A minibinder against a DUF6483 family protein

The surface this binder covers is a helical stretch of exposed leucines bordered by charged side chains, with a proline-containing loop at one end. It belongs to a DUF6483 family protein from an uncultured Intestinimonas species, and the sequence shown may be just one domain.

Target: MTQGMEELGRGTLLWKLSREVLGKDSTDYIPTGEHPETDLLFLKLNLLLDRGDFNKAEDMLFEAAEEELPGTLELAVDVYARLNQLPEAALQAGNYSKEEIREGLLDLMEQFGIRL

Starting binder, 74 residues: QEEVLKQFEEAFGLEELGFTEEEILSIMKKFYFIYLNPKKSKGSKYFNSKSAEYYEIFEKLVNENPEFFESFLQ

In silico complex, binder last:
């Protein structure tokens, strides 16, 4: 068995990322204008989540991470926290699941080299 | 129906996402307010060329359509 990270729940992962990596008491992303490319992505992702297009939103997050857009981890924590608040039925209606939140967070953490 | 929406959609890669005109307008309006209030961070160090490029493109769109964007302030 690897470190305890793979056994942590998705809610615990989100709050550890926020508090221990980002140094924040909130999972929110705040668009400030400093990085307009990431702020615009945030606006796009909000609409995708409202439409239930969860897989597209996740794909765009990982594209942003590959492009090294500034603030991507903070944005990803916001998106996954919002997905985590949805009931399983709503996620499944968009061909997504609660387990995919955890898998996405772990994959993103590996890409950023983060161990909690 | 506004050509402004189409120009924004094309400039910022929204056409492949399948958003309606109302959704694109919503994004553009929110982005405009972010553009008008650039500083949480003391402002204007747009440190990579991509950030500067985004604002240059958007600023042209705003300057070419001043009455359209001023309507968002009402």
């Amino acid at each position: 068995m690897t470190q305890g990270m793979e056994e942590l729940g998705r809610g615990t992962l989100l709050w550890k990322l926020s508090r221990e990596v980002l140094g924040k008491d909130s999972t929110d992303y705040i668009p400030t204008g400093e990085h307009p490319e990431t702020d615009l992505l945030f606006l796009k992702l909000n609409l995708l989540l409202d439409r239930g297009d969860f897989n597209k939103a996740e794909d765009m997050l990982f594209e942003a991470a590959e492009e090294e857009l500034p603030g991507t981890l903070e944005l990803a924590v916001d998106v996954y926290a919002r997905l985590n608040q949805l009931p399983e039925a709503a996620l499944q209606a968009g061909n997504y699941s609660k387990e995919e939140i955890r898998e996405g967070l772990l994959d993103l953490m590996e890409q950023f080299g983060i161990r909690l | 129906q506004e050509e402004v929406l189409k120009q924004f959609e094309e400039a910022f890669g929204l056409e492949e996402l399948g958003f309606t005109e109302e959704e694109i307008l919503s994004i553009m309006k929110k982005f405009y307010f972010i553009y008008l209030n650039p500083k949480k961070s003391k402002g204007s160090k747009y440190f990579n060329s991509k950030s500067a490029e985004y604002y240059e493109i958007f600023e042209k769109l705003v300057n070419e359509n001043p009455e359209f964007f001023e309507s968002f302030l009402q």

All the structures and binding changes here are computed, and none is measured.

At the start, the binder's second helix lies across the target's Leu40, Leu43 and Leu47. The loop before that helix covers target Lys44, Leu48 and Arg51, while the third helix meets target Pro36 and Glu37. Mutations are always in the binder, and each mutant is built from, and compared with, the best design so far.

1. Does Glu9→Ser + Pro38→Tyr + Tyr54→Phe hurt or help binding? It is predicted to help. At the end of the second helix, Tyr38 rests against the target's Gly33 and Glu34, where proline hardly reached the loop. Phe54, in the third helix, keeps tyrosine's contacts with target Pro36, Glu37 and Leu40, although binder Ser51 loses its hydrogen bond to Glu37. Position 9 has no lasting contact either way. The added loop coverage is a plausible cause, but no mutation is tested alone. All three carry forward.

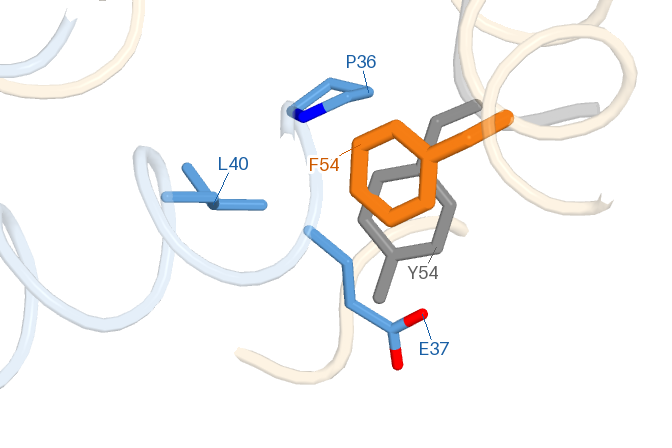
Tyr54→Phe beside target Pro36, Glu37 and Leu40, with the old side chain gray, the new one orange and the target's residues blue. Each close-up shows one of several predicted models, with close polar atoms joined by dashes; the discussion ignores those that don't recur across predictions.

2. What does Phe19→Ile + Glu23→Asp + Tyr38→Trp do to binding? It leaves predicted binding about the same. The loop residue Phe19 spans target Lys44, Leu47, Leu48 and Arg51, whereas isoleucine reaches only Leu47. The shorter Asp23 loses a salt bridge to Arg51, and Trp38 touches the same residues as tyrosine. The lost contacts do not explain so even a result, and the mutant is set aside.

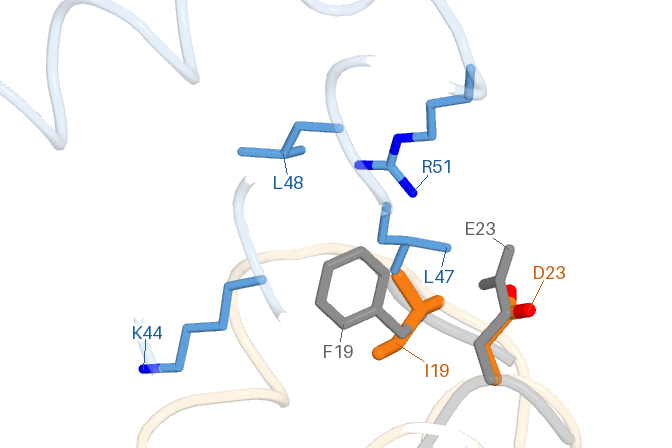
Phe19→Ile + Glu23→Asp near target Lys44, Leu47, Leu48 and Arg51.

3. How does predicted affinity change with Ile27→Tyr? It falls sharply. Ile27, in the second helix, sits against target Leu43 and Leu47. Tyrosine adds contacts with target Leu40 and Lys44 and a hydrogen bond to the Leu40 backbone, but binder Leu17 leaves target Met60. The larger, polar-tipped ring probably crowds a site that suits a compact hydrophobic group.

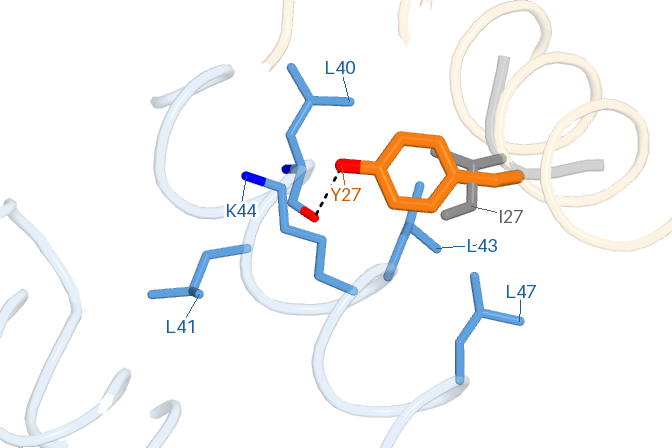
Ile27→Tyr among target Leu40, Leu43, Lys44 and Leu47.

4. Suppose we introduce Glu23→Val + Tyr38→Leu + Phe54→Lys: what happens to binding? It would probably weaken greatly. Val23 loses the salt bridge to target Arg51 and only grazes Leu47, while Leu38 keeps target Gly33 but not Glu34. Lys54 still meets target Glu37 but gives up Pro36 and Leu40. Coverage shrinks at all three sites, so the blame cannot be assigned to one.

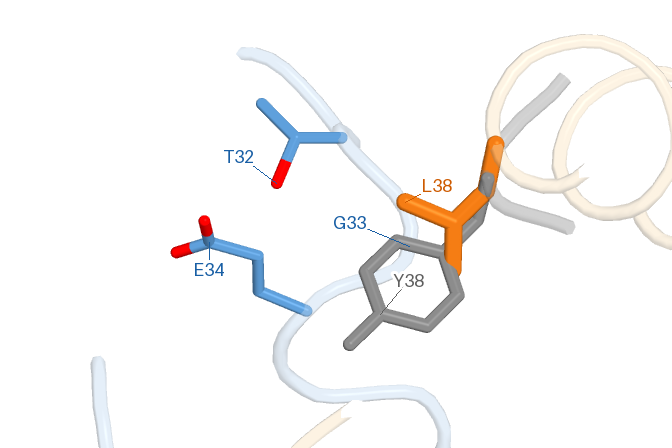
Tyr38→Leu beside target Thr32, Gly33 and Glu34.

5. Does Lys50→Arg hurt or help? The prediction is that it helps. Lys50, in the third helix, reaches target Glu67 in the starting design but has no stable partner in the best design so far. Arginine forms salt bridges with both target Glu37 and Glu67, probably because its broad guanidinium group can serve two carboxylates. The binder's nearby loop residue Phe47 also settles against target Glu34, His35 and Pro70. Arg50 carries forward.

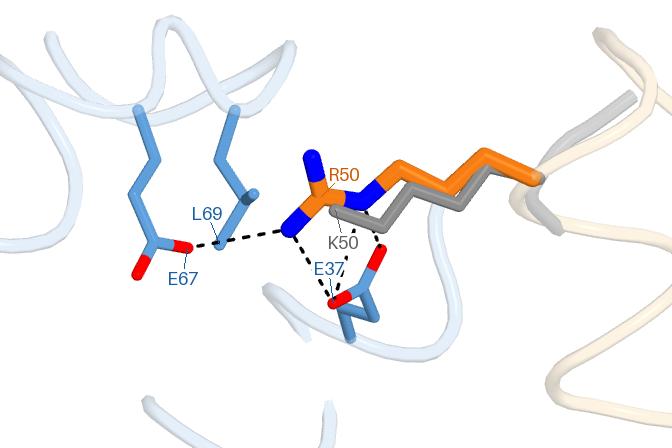
Lys50→Arg with target Glu37, Glu67 and Leu69.

6. What does Ser26→Glu do to binding? It leaves computed binding essentially unchanged. Neither side chain at this second-helix position holds a contact with the target, so the added charge seems to have little to act on. We keep serine.

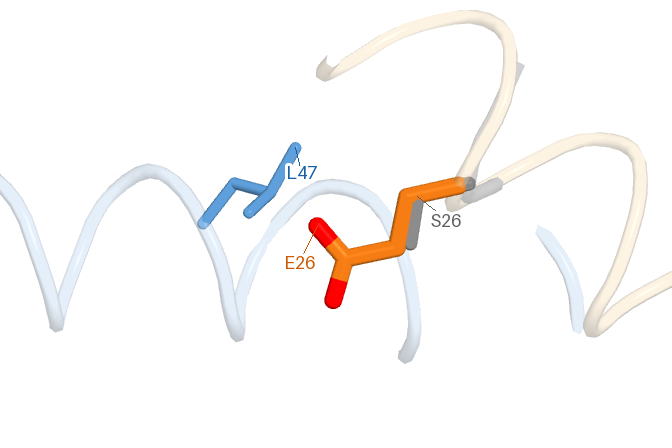
Ser26→Glu, with target Leu47 drawn.

7. Where does predicted affinity go with Phe12→Met + Phe19→Glu + Phe54→His? It drops steeply. Met12, in the first helix, still meets target Leu40 but loses the backbone hydrogen bond to Lys44. Glu19 merely brushes target Leu47 and Arg51, and His54 loses Leu40. Replacing three phenylalanines, two of them with polar groups, probably leaves the target's leucines poorly covered. A new salt bridge from binder Lys42 to target Glu34 does not make up the difference.

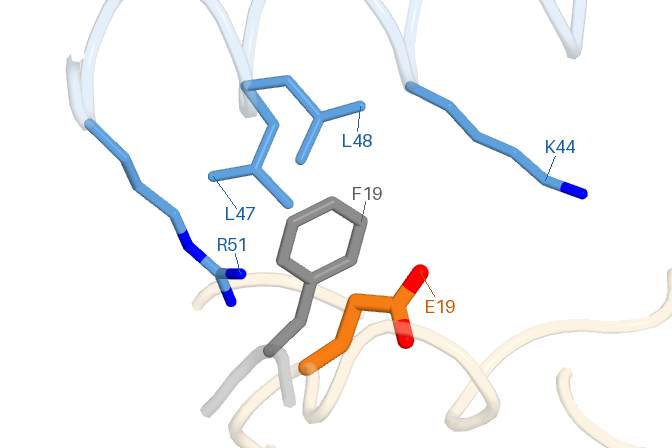
Phe19→Glu near target Lys44, Leu47, Leu48 and Arg51.

8. Suppose the binder carries Leu14→Gln: what happens? Binding would probably weaken. Both versions of this loop residue lie against target Lys44, but leucine may suit the hydrocarbon stem of lysine better than an amide does. Farther away, binder Phe47 loses its contacts with the target, which the local change does not readily explain.

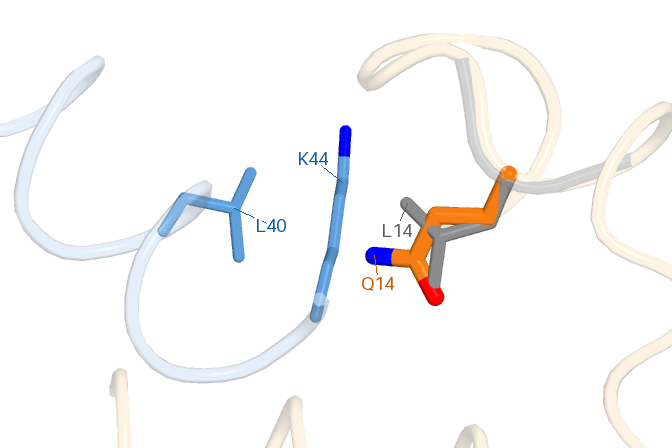
Leu14→Gln beside target Leu40 and Lys44.

9. Does Glu23→Arg + Phe31→Glu + Tyr38→Val hurt or help? It is predicted to hurt badly. No reliable bound arrangement emerges, so we can reason only from the old contacts. Phe31, in the second helix, covers target Pro36, Leu40 and Leu43, a nonpolar patch unlikely to welcome a carboxylate. Arg23 would bring positive charge near target Arg51, and Val38 removes the ring beside the target's loop. Any of these could contribute.

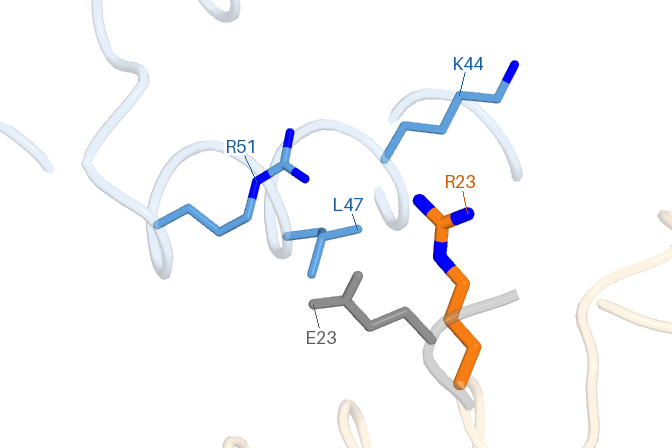
Glu23→Arg, with target Lys44, Leu47 and Arg51 drawn.

10. What does Gly18→Asp + Phe54→Lys + Tyr55→Leu do to binding? It impairs it in the model. Asp18, in the binder's loop, gains a backbone hydrogen bond to target Arg51. However, Lys54 again gives up target Pro36 and Leu40, and Leu55 lacks the hydroxyl with which tyrosine bonds to the target's Gly33 backbone. Binder Phe47 also disengages. Both mutants with Lys54 fare worse, suggesting that hydrophobic cover matters here, though neither isolates it.

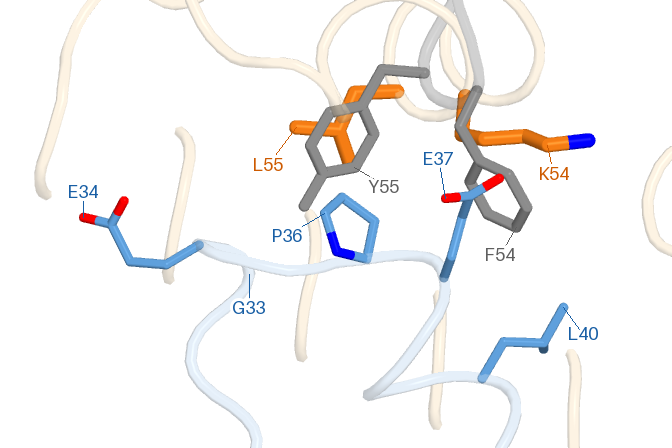
Phe54→Lys + Tyr55→Leu near target Gly33, Pro36, Glu37 and Leu40.

11. How does predicted affinity respond to Lys30→Arg? It holds steady. Both side chains lie against target Leu43 from the second helix, presumably through their hydrocarbon stems. Unlike at position 50, arginine finds no acidic partner, and lysine stays.

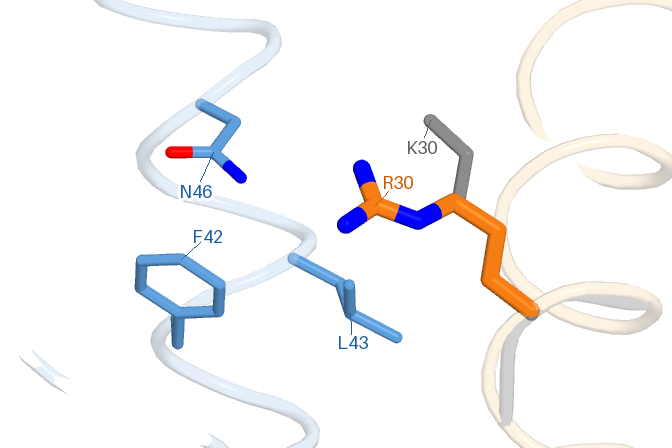
Lys30→Arg near target Phe42, Leu43 and Asn46.

12. Suppose we make Ile34→Arg: what happens to binding? It would likely weaken. Ile34, in the second helix, touches target Pro31. Arginine keeps that contact, hydrogen-bonds to the Pro31 backbone and extends over target Thr32 and Gly33, while binder Phe47 loses target Pro70. Confining a long, charged side chain against this loop may cost more than the new contacts return.

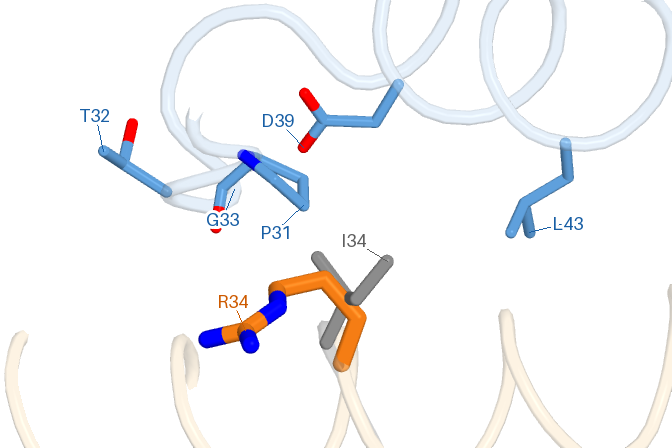
Ile34→Arg beside target Pro31, Thr32, Gly33 and Asp39.

13. Does Ile34→Thr hurt or help? Neither, by the prediction. Threonine meets target Pro31 and Thr32, while binder Phe31 slips off target Leu43. Threonine is compact and branched like isoleucine, so size may matter more here than strict hydrophobicity. Isoleucine remains.

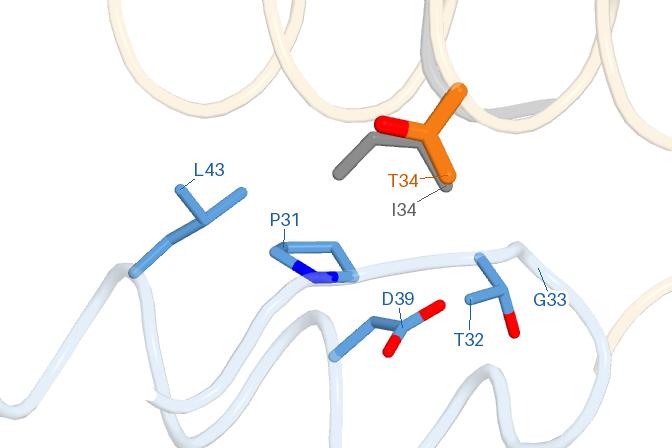
Ile34→Thr beside target Pro31, Thr32, Gly33 and Asp39.

14. What does Phe8→Trp + Leu17→Gln + Phe47→Ile do to binding? It impairs modelled binding. Trp8, in the first helix, reaches target Leu40 more fully. In the loop, Gln17 trades leucine's nonpolar contacts with target Lys44 and Met60, and its backbone bond to Arg51, for hydrogen bonds to Lys44 and Lys56. Ile47 keeps only target Glu34, and binder Arg50 loses its bridge to target Glu67. The losses at both ends of the interface seem to outweigh the gains.

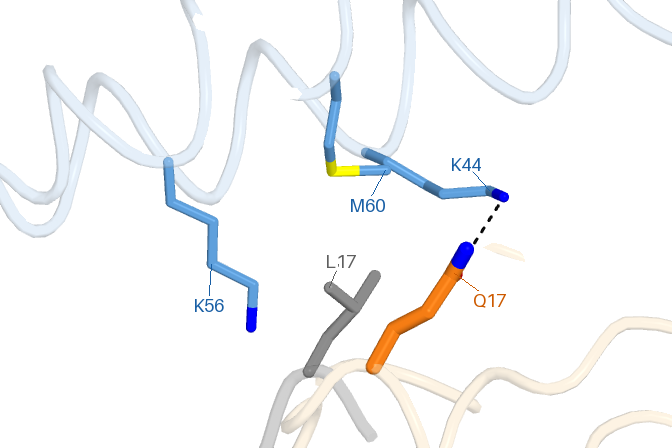
Leu17→Gln near target Lys44, Lys56 and Met60.

15. What becomes of predicted affinity with Leu14→Tyr + Lys30→Phe + Phe47→Gly? It falls a long way. Tyr14 stays against target Lys44 and adds a hydrogen bond to the Leu40 backbone, while Phe30 keeps target Leu43. Gly47 has no side chain to cover target His35 and Pro70. Binder Leu17 also loses its backbone bond to target Arg51, and binder Phe31 leaves Leu43. The missing ring is one suspect, but the two added rings may also disturb the fit.

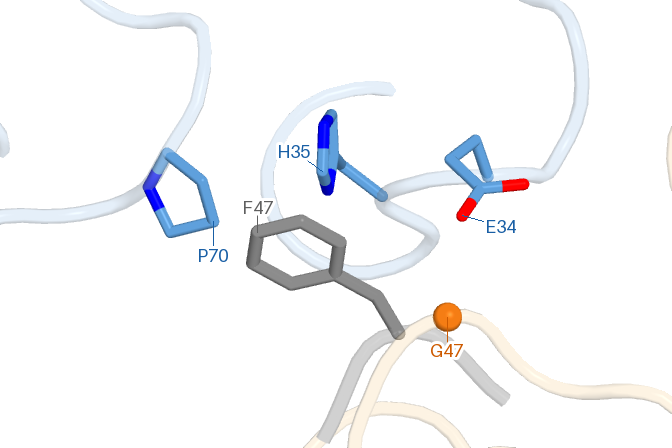
Phe47→Gly beside target Glu34, His35 and Pro70.

16. Suppose we combine Leu14→Gln + Glu23→Tyr + Arg50→Leu: what happens? Binding would probably be far weaker. The model cannot place this mutant on the target with confidence. Gln14 is already unfavorable alone, and Leu50 cannot form arginine's salt bridges to target Glu37 and Glu67. What Tyr23 does beside target Leu47 remains unknown.

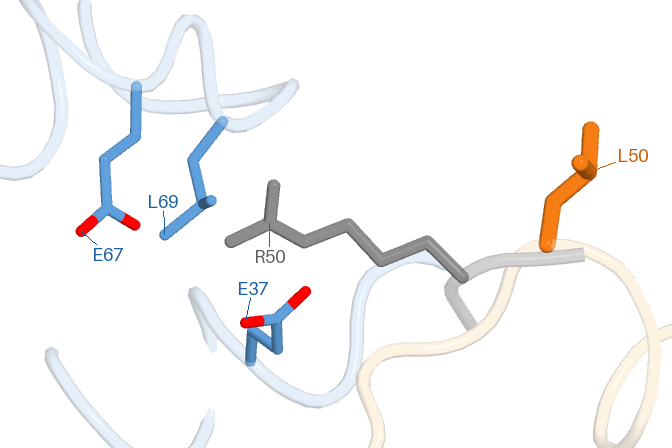
Arg50→Leu laid onto the earlier design's pose, with target Glu37, Glu67 and Leu69.

17. Does Gly18→Met hurt or help? Predicted binding is about the same. Glycine and methionine both only skim target Arg51, so this loop position probably directs the new side chain away from the interface. Glycine is retained.

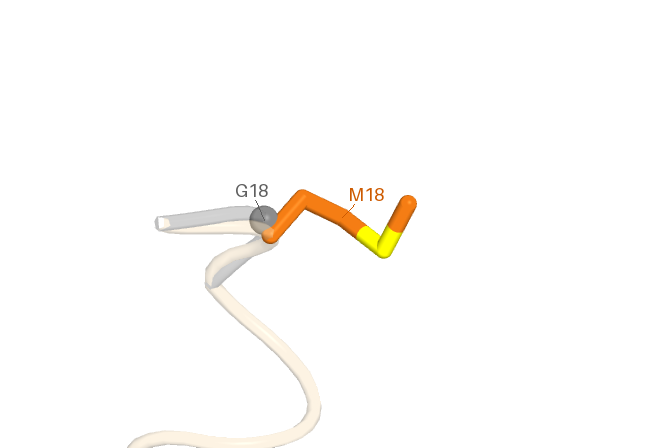
Gly18→Met, with no target residue close enough to be drawn.

18. What does Phe8→Asn + Glu23→Lys + Phe47→Gly do to binding? It impairs computed binding. Asn8 loses a marginal contact with target Leu40, and Lys23 still lies against target Leu47. Gly47 again uncovers target His35 and Pro70. Binder Tyr38 gains a hydrogen bond to target Glu34, but binder Phe54 leaves target Leu40. Every replacement of Phe47 accompanies a worse prediction, though always alongside other mutations.

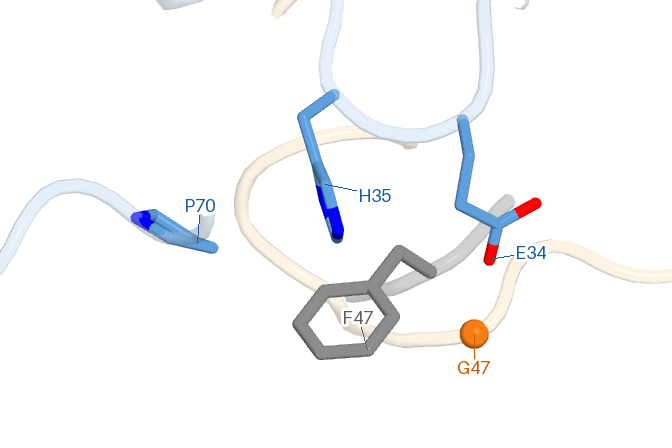
Phe47→Gly with target Glu34, His35 and Pro70.

19. How does predicted affinity change with Gly18→Tyr + Ile34→Leu + Tyr38→Arg? It falls. Tyr18 stays at the fringe of target Arg51, and Leu34 adds target Thr32 and Asp39 to the Pro31 contact. Arg38 loses tyrosine's hold on target Gly33 and Glu34, despite the glutamate's opposite charge, and binder Phe47 leaves target His35 and Pro70. This loop may favor a flat ring over a flexible cation, although the mutations are not separated.

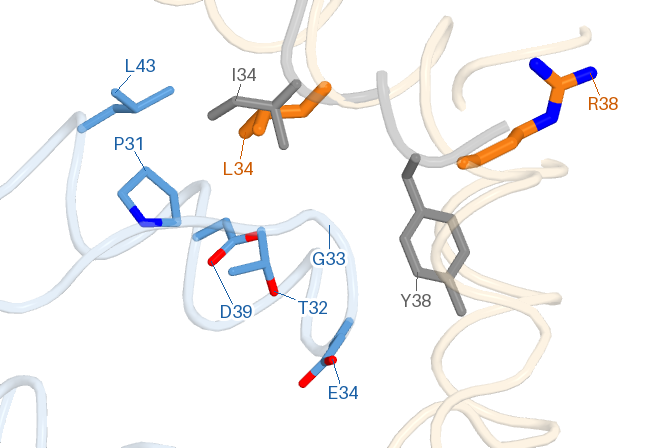
Ile34→Leu + Tyr38→Arg along target Pro31, Thr32, Gly33 and Glu34.

The best design overall is mutant 5, which carries Glu9→Ser + Pro38→Tyr + Lys50→Arg + Tyr54→Phe. It is predicted to bind far better than the starting design, with a confidently modelled interface.

Final binder: QEEVLKQFSEAFGLEELGFTEEEILSIMKKFYFIYLNYKKSKGSKYFNSRSAEFYEIFEKLVNENPEFFESFLQ

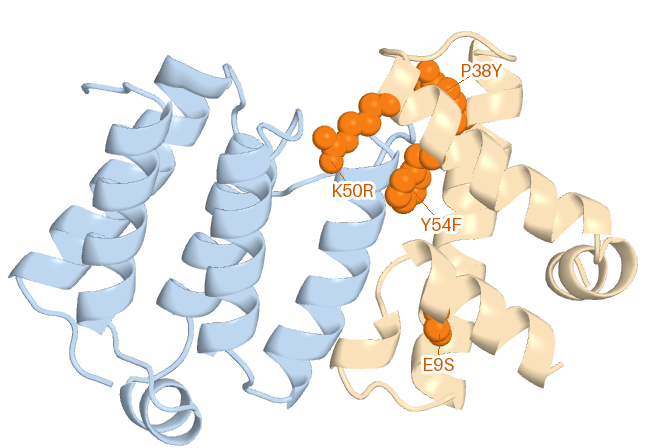
The whole final complex, with the target pale blue, the binder pale orange and the side chains that differ from the start as orange spheres.

So what does this target want? The predictions favor hydrophobic cover over its leucines and the stem of Lys44, supplied by binder Phe12, Leu14, Leu17, Phe19, Ile27, Phe31 and Phe54. Single mutations support leucine at 14 and compact isoleucine at 27, while evidence for the others comes from combinations. The clearest isolated gain is arginine at 50, between target Glu37 and Glu67.

Along the target's loop, the predictions lean toward aromatic residues at binder positions 38, 47 and 55, and a compact one at 34. Positions 18, 26 and 30 tolerate the single changes tried. The things to avoid are tyrosine at 27, arginine at 34, glutamine at 14 and, less certainly, charged or polar replacements for the phenylalanines at 19, 31 and 54. An extra hydrogen bond is no assurance of better predicted binding when the side chain that brings it fits poorly.